Client: My target is an Smr/MutS family protein from a Chitinophagaceae bacterium, possibly a single domain of it, and my binder is a nanobody. How does the starting design sit?

Target: MGKIKIDLHDIYNNSRAIESVLQQAFNDAIAKKIKEIEIIPGKGSGQLKKKVQRFLQRPDIKKQYHRIENDAKNFGRLFVYFKF

Starting nanobody: QVQLQESGGGLVQAGGSLRLSCAASGHIFSINAVGWFRQAPGKEREFVGAIRLFDGSTSYADSVKDRFTISRDNAKNTVYLEMNNLKPEDTAVYYCAALTTYVYNVGRPERYDYWGQGTQVTVSS

Consultant: All structures and outcomes here are computed, and none has been checked by experiment. Numbering runs sequentially along each chain, with no antibody scheme.

The binder's CDR3 lies along a target strand and the neighboring helix. Thr101 rests on the strand at Lys5, Ile6 and Asp7. Tyr102 forms backbone hydrogen bonds with target Lys5 and Asp7, while its ring reaches Ile4, Ile6, Gln24, Ala25 and Asp28, donating a hydrogen bond to the last. Binder Tyr104 covers target Ile11, Ala17 and Val21, and binder Arg111 forms a salt bridge with Asp7. From CDR2, Phe54 leans against the target helix at Asn27 and Asp28.

Client: The first trial mutates the binder with Ser30→Leu/Tyr102→His. What happens?

Consultant: The pair is predicted to be advantageous and becomes the running best. His102 keeps the backbone pairing and the hydrogen bond to target Asp28, though it gives up Ile4 and Gln24 in this model. In CDR1, Leu30 grazes target Lys32, where serine had no lasting contact. A smaller polar ring may fit well beside Asp28, but either mutation could account for the gain.

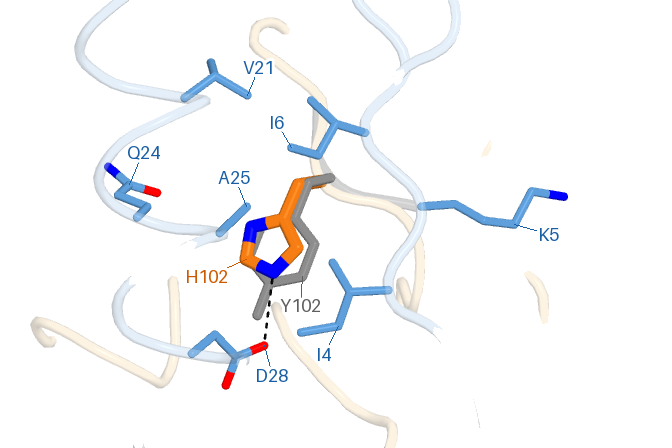
Tyr102→His among target Ile4, Lys5, Ile6, Gln24, Ala25 and Asp28, with the old side chain gray, the new one orange and the target's residues blue. These views use one predicted model apiece and draw its polar contacts as dashes; the description keeps to bonds found in a majority of the models.

Client: What about Phe29→Gly/Phe54→Trp/Tyr104→Gly?

Consultant: The predicted effect is strongly negative, and the binder can no longer be placed reliably. Phe29 had a backbone hydrogen bond to target Lys32, Phe54 lay against the helix, and Tyr104 covered the hydrophobic patch of Ile11, Ala17 and Val21. Stripping that patch of its partner is a plausible cause, though the other mutations may contribute.

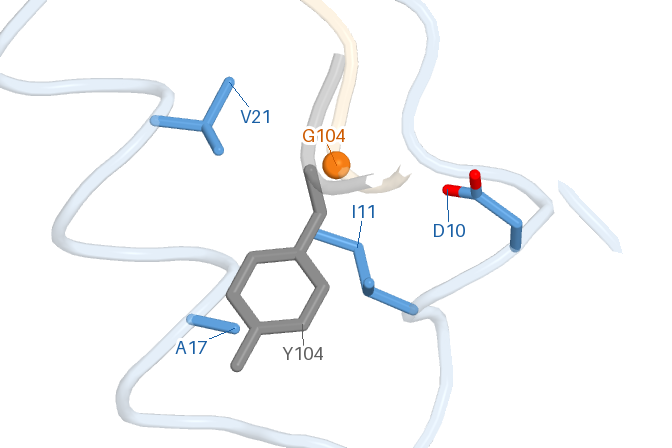
Tyr104→Gly beside target Asp10, Ile11, Ala17 and Val21.

Client: And Phe29→Trp/Thr101→Gln?

Consultant: These are heavily disfavored by the calculation, which finds no dependable binding mode. Both enlarge a side chain, one where CDR1 meets target Lys32 and the other where threonine rests on target Lys5. Glutamine may suit the strand pairing poorly, but its effect cannot be separated from tryptophan's.

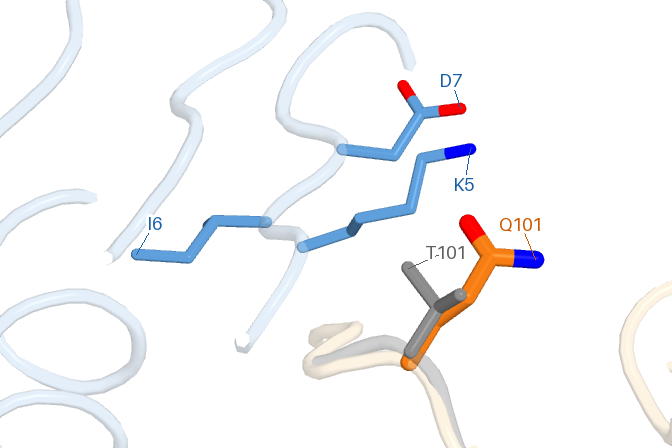
Thr101→Gln next to target Lys5, Ile6 and Asp7.

Client: How does Thr101→Met do alone?

Consultant: It is predicted to destabilize the complex severely, leaving the binder's position uncertain. Threonine branches close to the backbone and favors an extended conformation. I infer that a long, flexible methionine gives less support to the stretch of CDR3 lying against target Lys5.

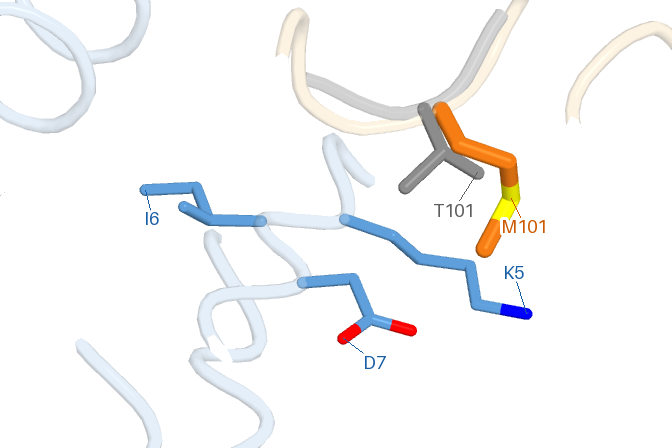
Thr101→Met laid onto the earlier design's pose, with target Lys5, Ile6 and Asp7.

Client: What does Asn105→Leu do?

Consultant: It is predicted to be very damaging, and no trustworthy complex emerges. Asn105 in CDR3 only brushes target Asp10, so contacts do little to explain this. Asparagine may help shape the loop, or a greasy side chain may be unwelcome beside an acid.

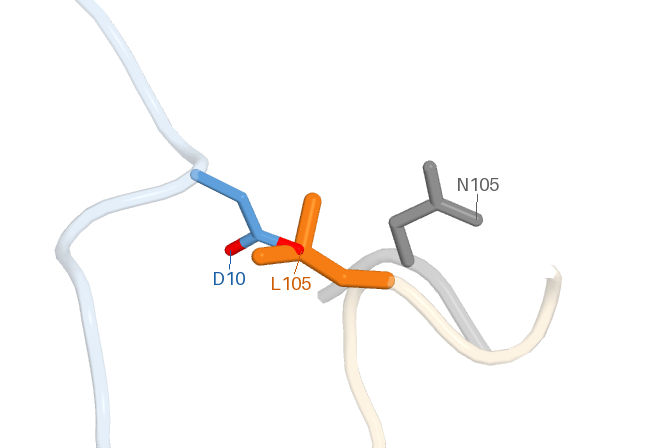
Asn105→Leu superimposed on the earlier design's pose, near target Asp10.

Client: And Tyr104→Arg?

Consultant: Expect a sharp reduction in affinity, with the docking again unresolved. Tyrosine laid a broad ring over target Ile11, Ala17 and Val21. Arginine brings a charge that those nonpolar side chains cannot satisfy, and nearby Asp10 apparently does not compensate.

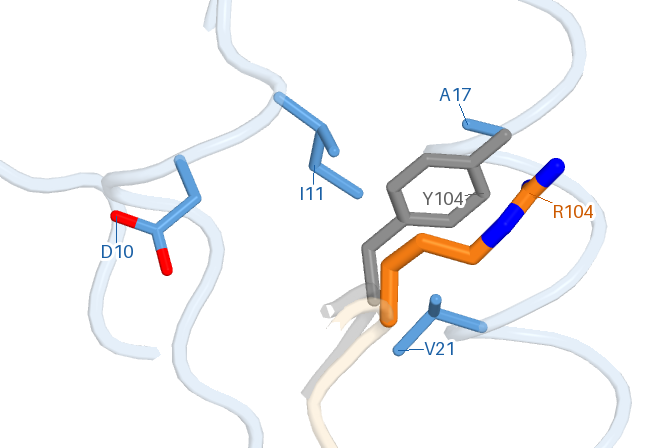
Tyr104→Arg at target Asp10, Ile11, Ala17 and Val21.

Client: How about Phe29→Asp/His102→Tyr/Tyr104→Phe?

Consultant: The calculation disfavors this set. Asp29 retains the backbone bond to target Lys32, Tyr102 regains target Ile4 and Gln24, and Phe104 covers the same patch as tyrosine. The contacts show no obvious fault, and touching more of the target evidently does not guarantee an improvement.

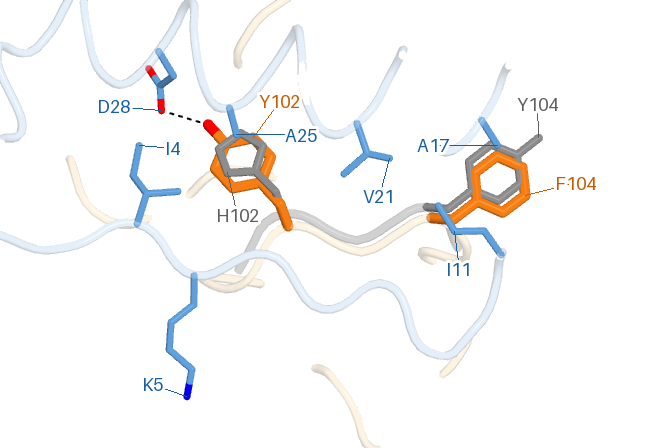
His102→Tyr/Tyr104→Phe with target Ile4, Lys5, Ile11, Ala17, Val21, Ala25 and Asp28.

Client: What if Tyr104→Phe is the only mutation?

Consultant: It is predicted to be tolerated, with essentially no change, so the running best keeps tyrosine. The ring still covers target Ile11, Ala17 and Val21, and binder Phe29 now settles against target Lys32 and Ile34. The hydroxyl looks dispensable in this design, which points to Asp29, Tyr102 or the combination as the previous trial's problem.

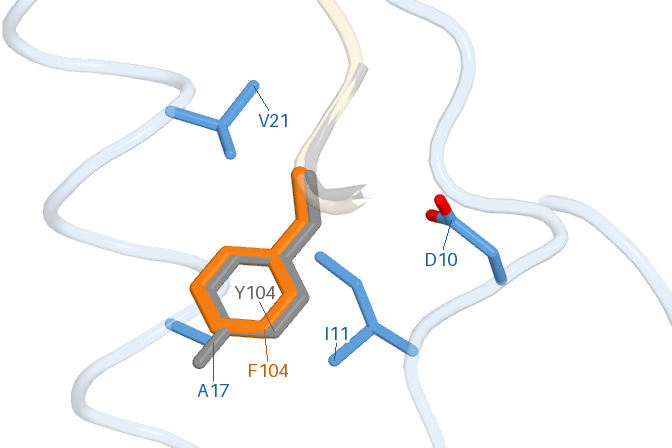
Tyr104→Phe facing target Asp10, Ile11, Ala17 and Val21.

Client: And Tyr104→Leu?

Consultant: Here the predicted effect is negative. Leucine reaches the same target residues, Ile11, Ala17 and Val21, so being hydrophobic seems to be only part of the requirement. A flat aromatic ring probably covers this surface more fully.

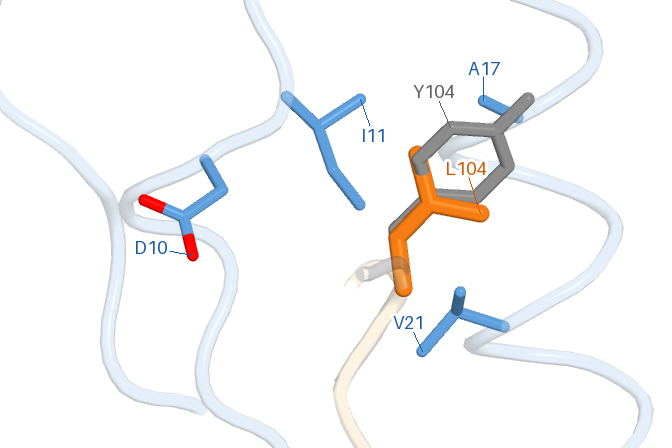
Tyr104→Leu alongside target Asp10, Ile11, Ala17 and Val21.

Client: In CDR2, what does Phe54→Val do?

Consultant: It is expected to enhance affinity substantially, and it joins Leu30 and His102 in the running best. Valine lies against target Asn27 and Asp28 just as phenylalanine did, so no new partner explains the gain. My inference is that this polar face of the helix accommodates a compact side chain more easily than a large ring.

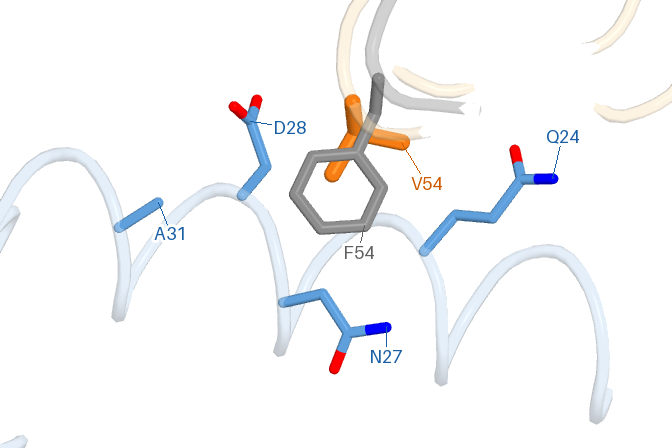
Phe54→Val by target Gln24, Asn27, Asp28 and Ala31.

Client: Then what about Val54→Gly?

Consultant: That is predicted to destabilize the complex, so valine stays. Glycine loses the contact with target Asn27 and Asp28 and may loosen CDR2. The position seems to need a side chain that is small yet still reaches the helix.

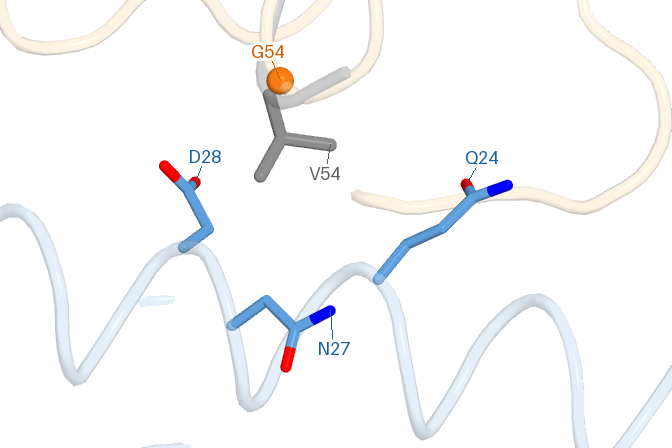
Val54→Gly opposite target Gln24, Asn27 and Asp28.

Client: How does Thr101→Ser fare?

Consultant: It is strongly disfavored by the calculation. In the running best, threonine fits against target Lys5, Ile6 and Asp7, whereas serine only skims Lys5. Serine keeps the hydroxyl but lacks the methyl branch. Taken with methionine, that suggests the short, branched shape is what matters.

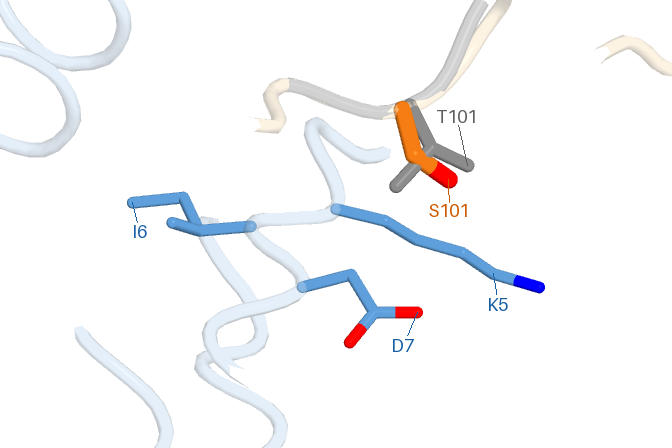
Thr101→Ser along target Lys5, Ile6 and Asp7.

Client: What is the outcome for Phe29→Ser/Val34→Met/Val106→Leu?

Consultant: The predicted effect is positive, and all three enter the running best. Ser29 keeps the backbone hydrogen bond to target Lys32, which needs no aromatic ring. Binder positions 34 in CDR1 and 106 in CDR3 make no sustained target contact before or after. The contacts leave the gain unexplained, and no single mutation can take the credit.

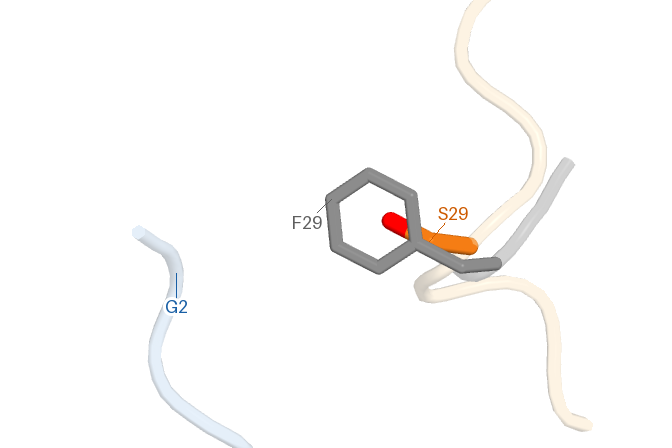
Phe29→Ser near target Gly2.

Client: What does Tyr104→Phe do in this design?

Consultant: This time it is predicted to be highly damaging. Phenylalanine still covers target Ile11, Ala17 and Val21, but contacts shift around target Gln24: binder Arg52 hydrogen bonds to it and Val54 touches it, while His102 loses it. That hints at a change in seating without really explaining so large a loss. A substitution tolerated in one design need not be tolerated in its descendants.

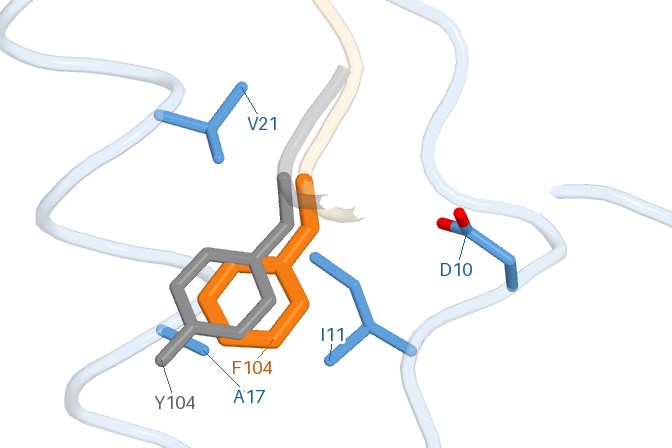
Tyr104→Phe over target Asp10, Ile11, Ala17 and Val21.

Client: And Leu30→Phe/Val103→Asn/Asn105→Arg?

Consultant: Together they are expected to reduce affinity greatly. Phe30 rests on target Gly2, replacing leucine's light touches on Gly2, Lys3, Ile4, Lys32 and Ile34. Asn103 presses on target Asp7, which valine only grazed along with Val21. Arg105 lies against Asp10 and bonds to its backbone, replacing asparagine's backbone bond to that residue, and Arg111 gains target His9.

Meanwhile, binder Ile31 loses its backbone bond to target Lys32, and binder Asp55 and His102 both let go of Gln24. The new contacts may come at the expense of the hold on the helix.

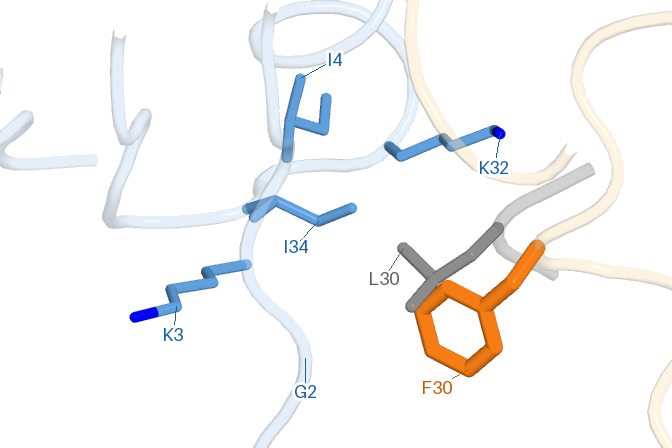
Leu30→Phe among target Gly2, Lys3, Ile4, Lys32 and Ile34.

Client: What about Ser29→Glu/Leu30→Pro/Thr101→His?

Consultant: The calculation disfavors these sharply and cannot settle on a bound arrangement. Proline could distort CDR1 where its backbone bonds to target Lys32, and histidine replaces threonine's close fit against Lys5, Ile6 and Asp7. The earlier results at 101 make histidine a suspect, though this trial does not isolate it.

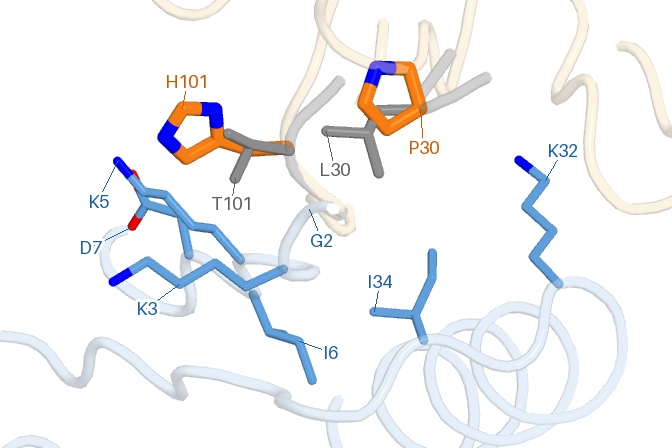
Thr101→His/Leu30→Pro with target Gly2, Lys3, Lys5, Ile6, Asp7, Lys32 and Ile34.

Client: And Ser29→Gly/His102→Ile?

Consultant: A large destabilization of the complex is predicted. Ile102 keeps the backbone pairing and touches target Ile4, Val21, Gln24 and Ala25, but loses Ile6 and cannot make histidine's hydrogen bond to Asp28. Gly29 keeps only a faint contact with target Lys32. Binder Arg52 and Val54 engage Gln24 as Asp55 releases it, and Arg111 bonds to His9. Leaving Asp28 without its partner is a likely cost, but CDR1 may share the blame.

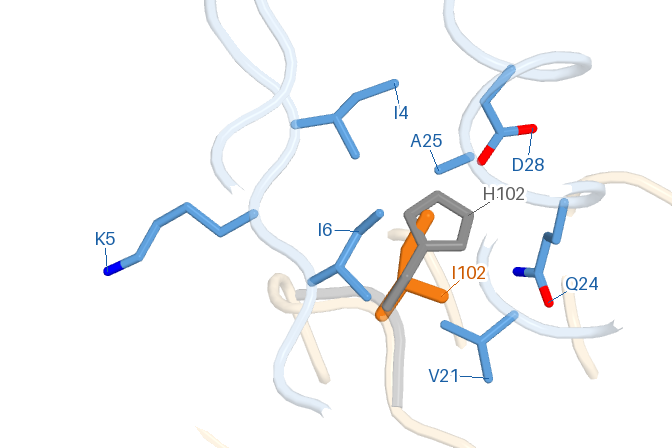
His102→Ile amid target Ile4, Lys5, Ile6, Val21, Gln24, Ala25 and Asp28.

Client: How does Ser29→Asp/His102→Tyr/Tyr104→Phe compare?

Consultant: Its predicted effect is negative. Asp29 holds the backbone bond to target Lys32, though binder Ile31 loses its own. Tyr102 keeps histidine's contacts and adds target Ile4, Phe104 stays on its patch, and binder Arg52 and Val54 again meet Gln24. The loss is milder than with Phe104 alone in this design, so these effects do not appear simply to add up.

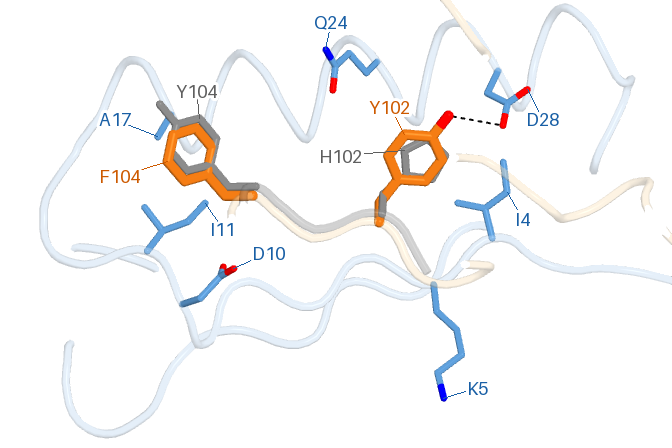
His102→Tyr/Tyr104→Phe beside target Ile4, Lys5, Asp10, Ile11, Ala17, Gln24 and Asp28.

Client: What happens with Leu30→Gln/Ser57→Lys/Arg111→Val?

Consultant: They are expected to reduce affinity severely. Val111 cannot form the salt bridge with target Asp7 and makes no lasting contact. Gln30 retains only a glancing touch on target Lys32, and Lys57 in CDR2 loses serine's slight contact with Gln24. The missing salt bridge is the most obvious explanation, although it is never removed on its own.

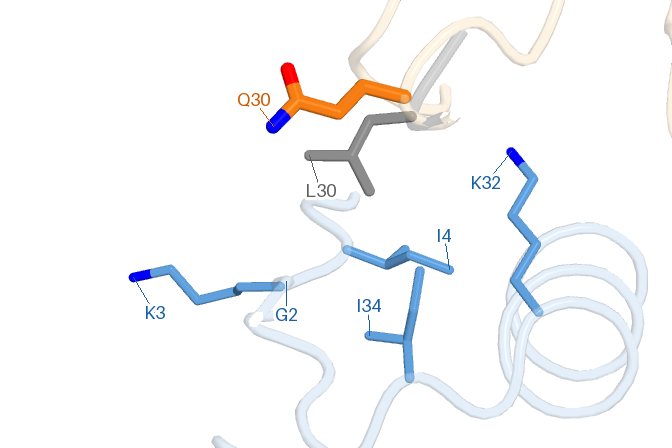
Leu30→Gln next to target Gly2, Lys3, Ile4, Lys32 and Ile34.

Client: Which design comes out best overall?

Consultant: The one carrying Phe29→Ser/Ser30→Leu/Val34→Met/Phe54→Val/Tyr102→His/Val106→Leu. It is strongly favored over the start by the calculation, and its interface is modelled with confidence.

Final nanobody: QVQLQESGGGLVQAGGSLRLSCAASGHISLINAMGWFRQAPGKEREFVGAIRLVDGSTSYADSVKDRFTISRDNAKNTVYLEMNNLKPEDTAVYYCAALTTHVYNLGRPERYDYWGQGTQVTVSS

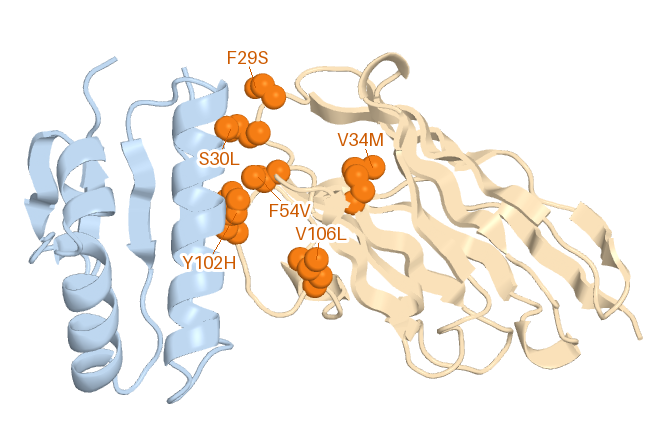
The whole final complex, with the target pale blue, the binder pale orange and the side chains that differ from the start as orange spheres.

Client: So what does this target want from a binder?

Consultant: The predictions favor a CDR3 that pairs its backbone with the target strand at Lys5 and Asp7, with a short, branched threonine at binder position 101. At 102 they favor a ring that can hydrogen bond to target Asp28, histidine in the best design. At 104 they favor an aromatic ring over target Ile11, Ala17 and Val21, with tyrosine the safest choice. Binder Asn105 bonding to Asp10 and Arg111 pairing with Asp7 complete this loop's hold.

Along the target helix, the predictions favor a compact valine at binder position 54 against Asp28. The best design also keeps a hydrogen bond from Asp55 to target Gln24, and backbone bonds from Ser29 and Ile31 to target Lys32.

They argue against lengthening or trimming Thr101, putting arginine or leucine at 104, placing leucine at 105, and using either a bulky phenylalanine or a bare glycine at 54. Losing the partners of target Asp7 and Asp28 also looks risky, though that evidence comes from combined mutations. Even dropping the hydroxyl of Tyr104 needs a fresh prediction whenever the rest of the binder changes.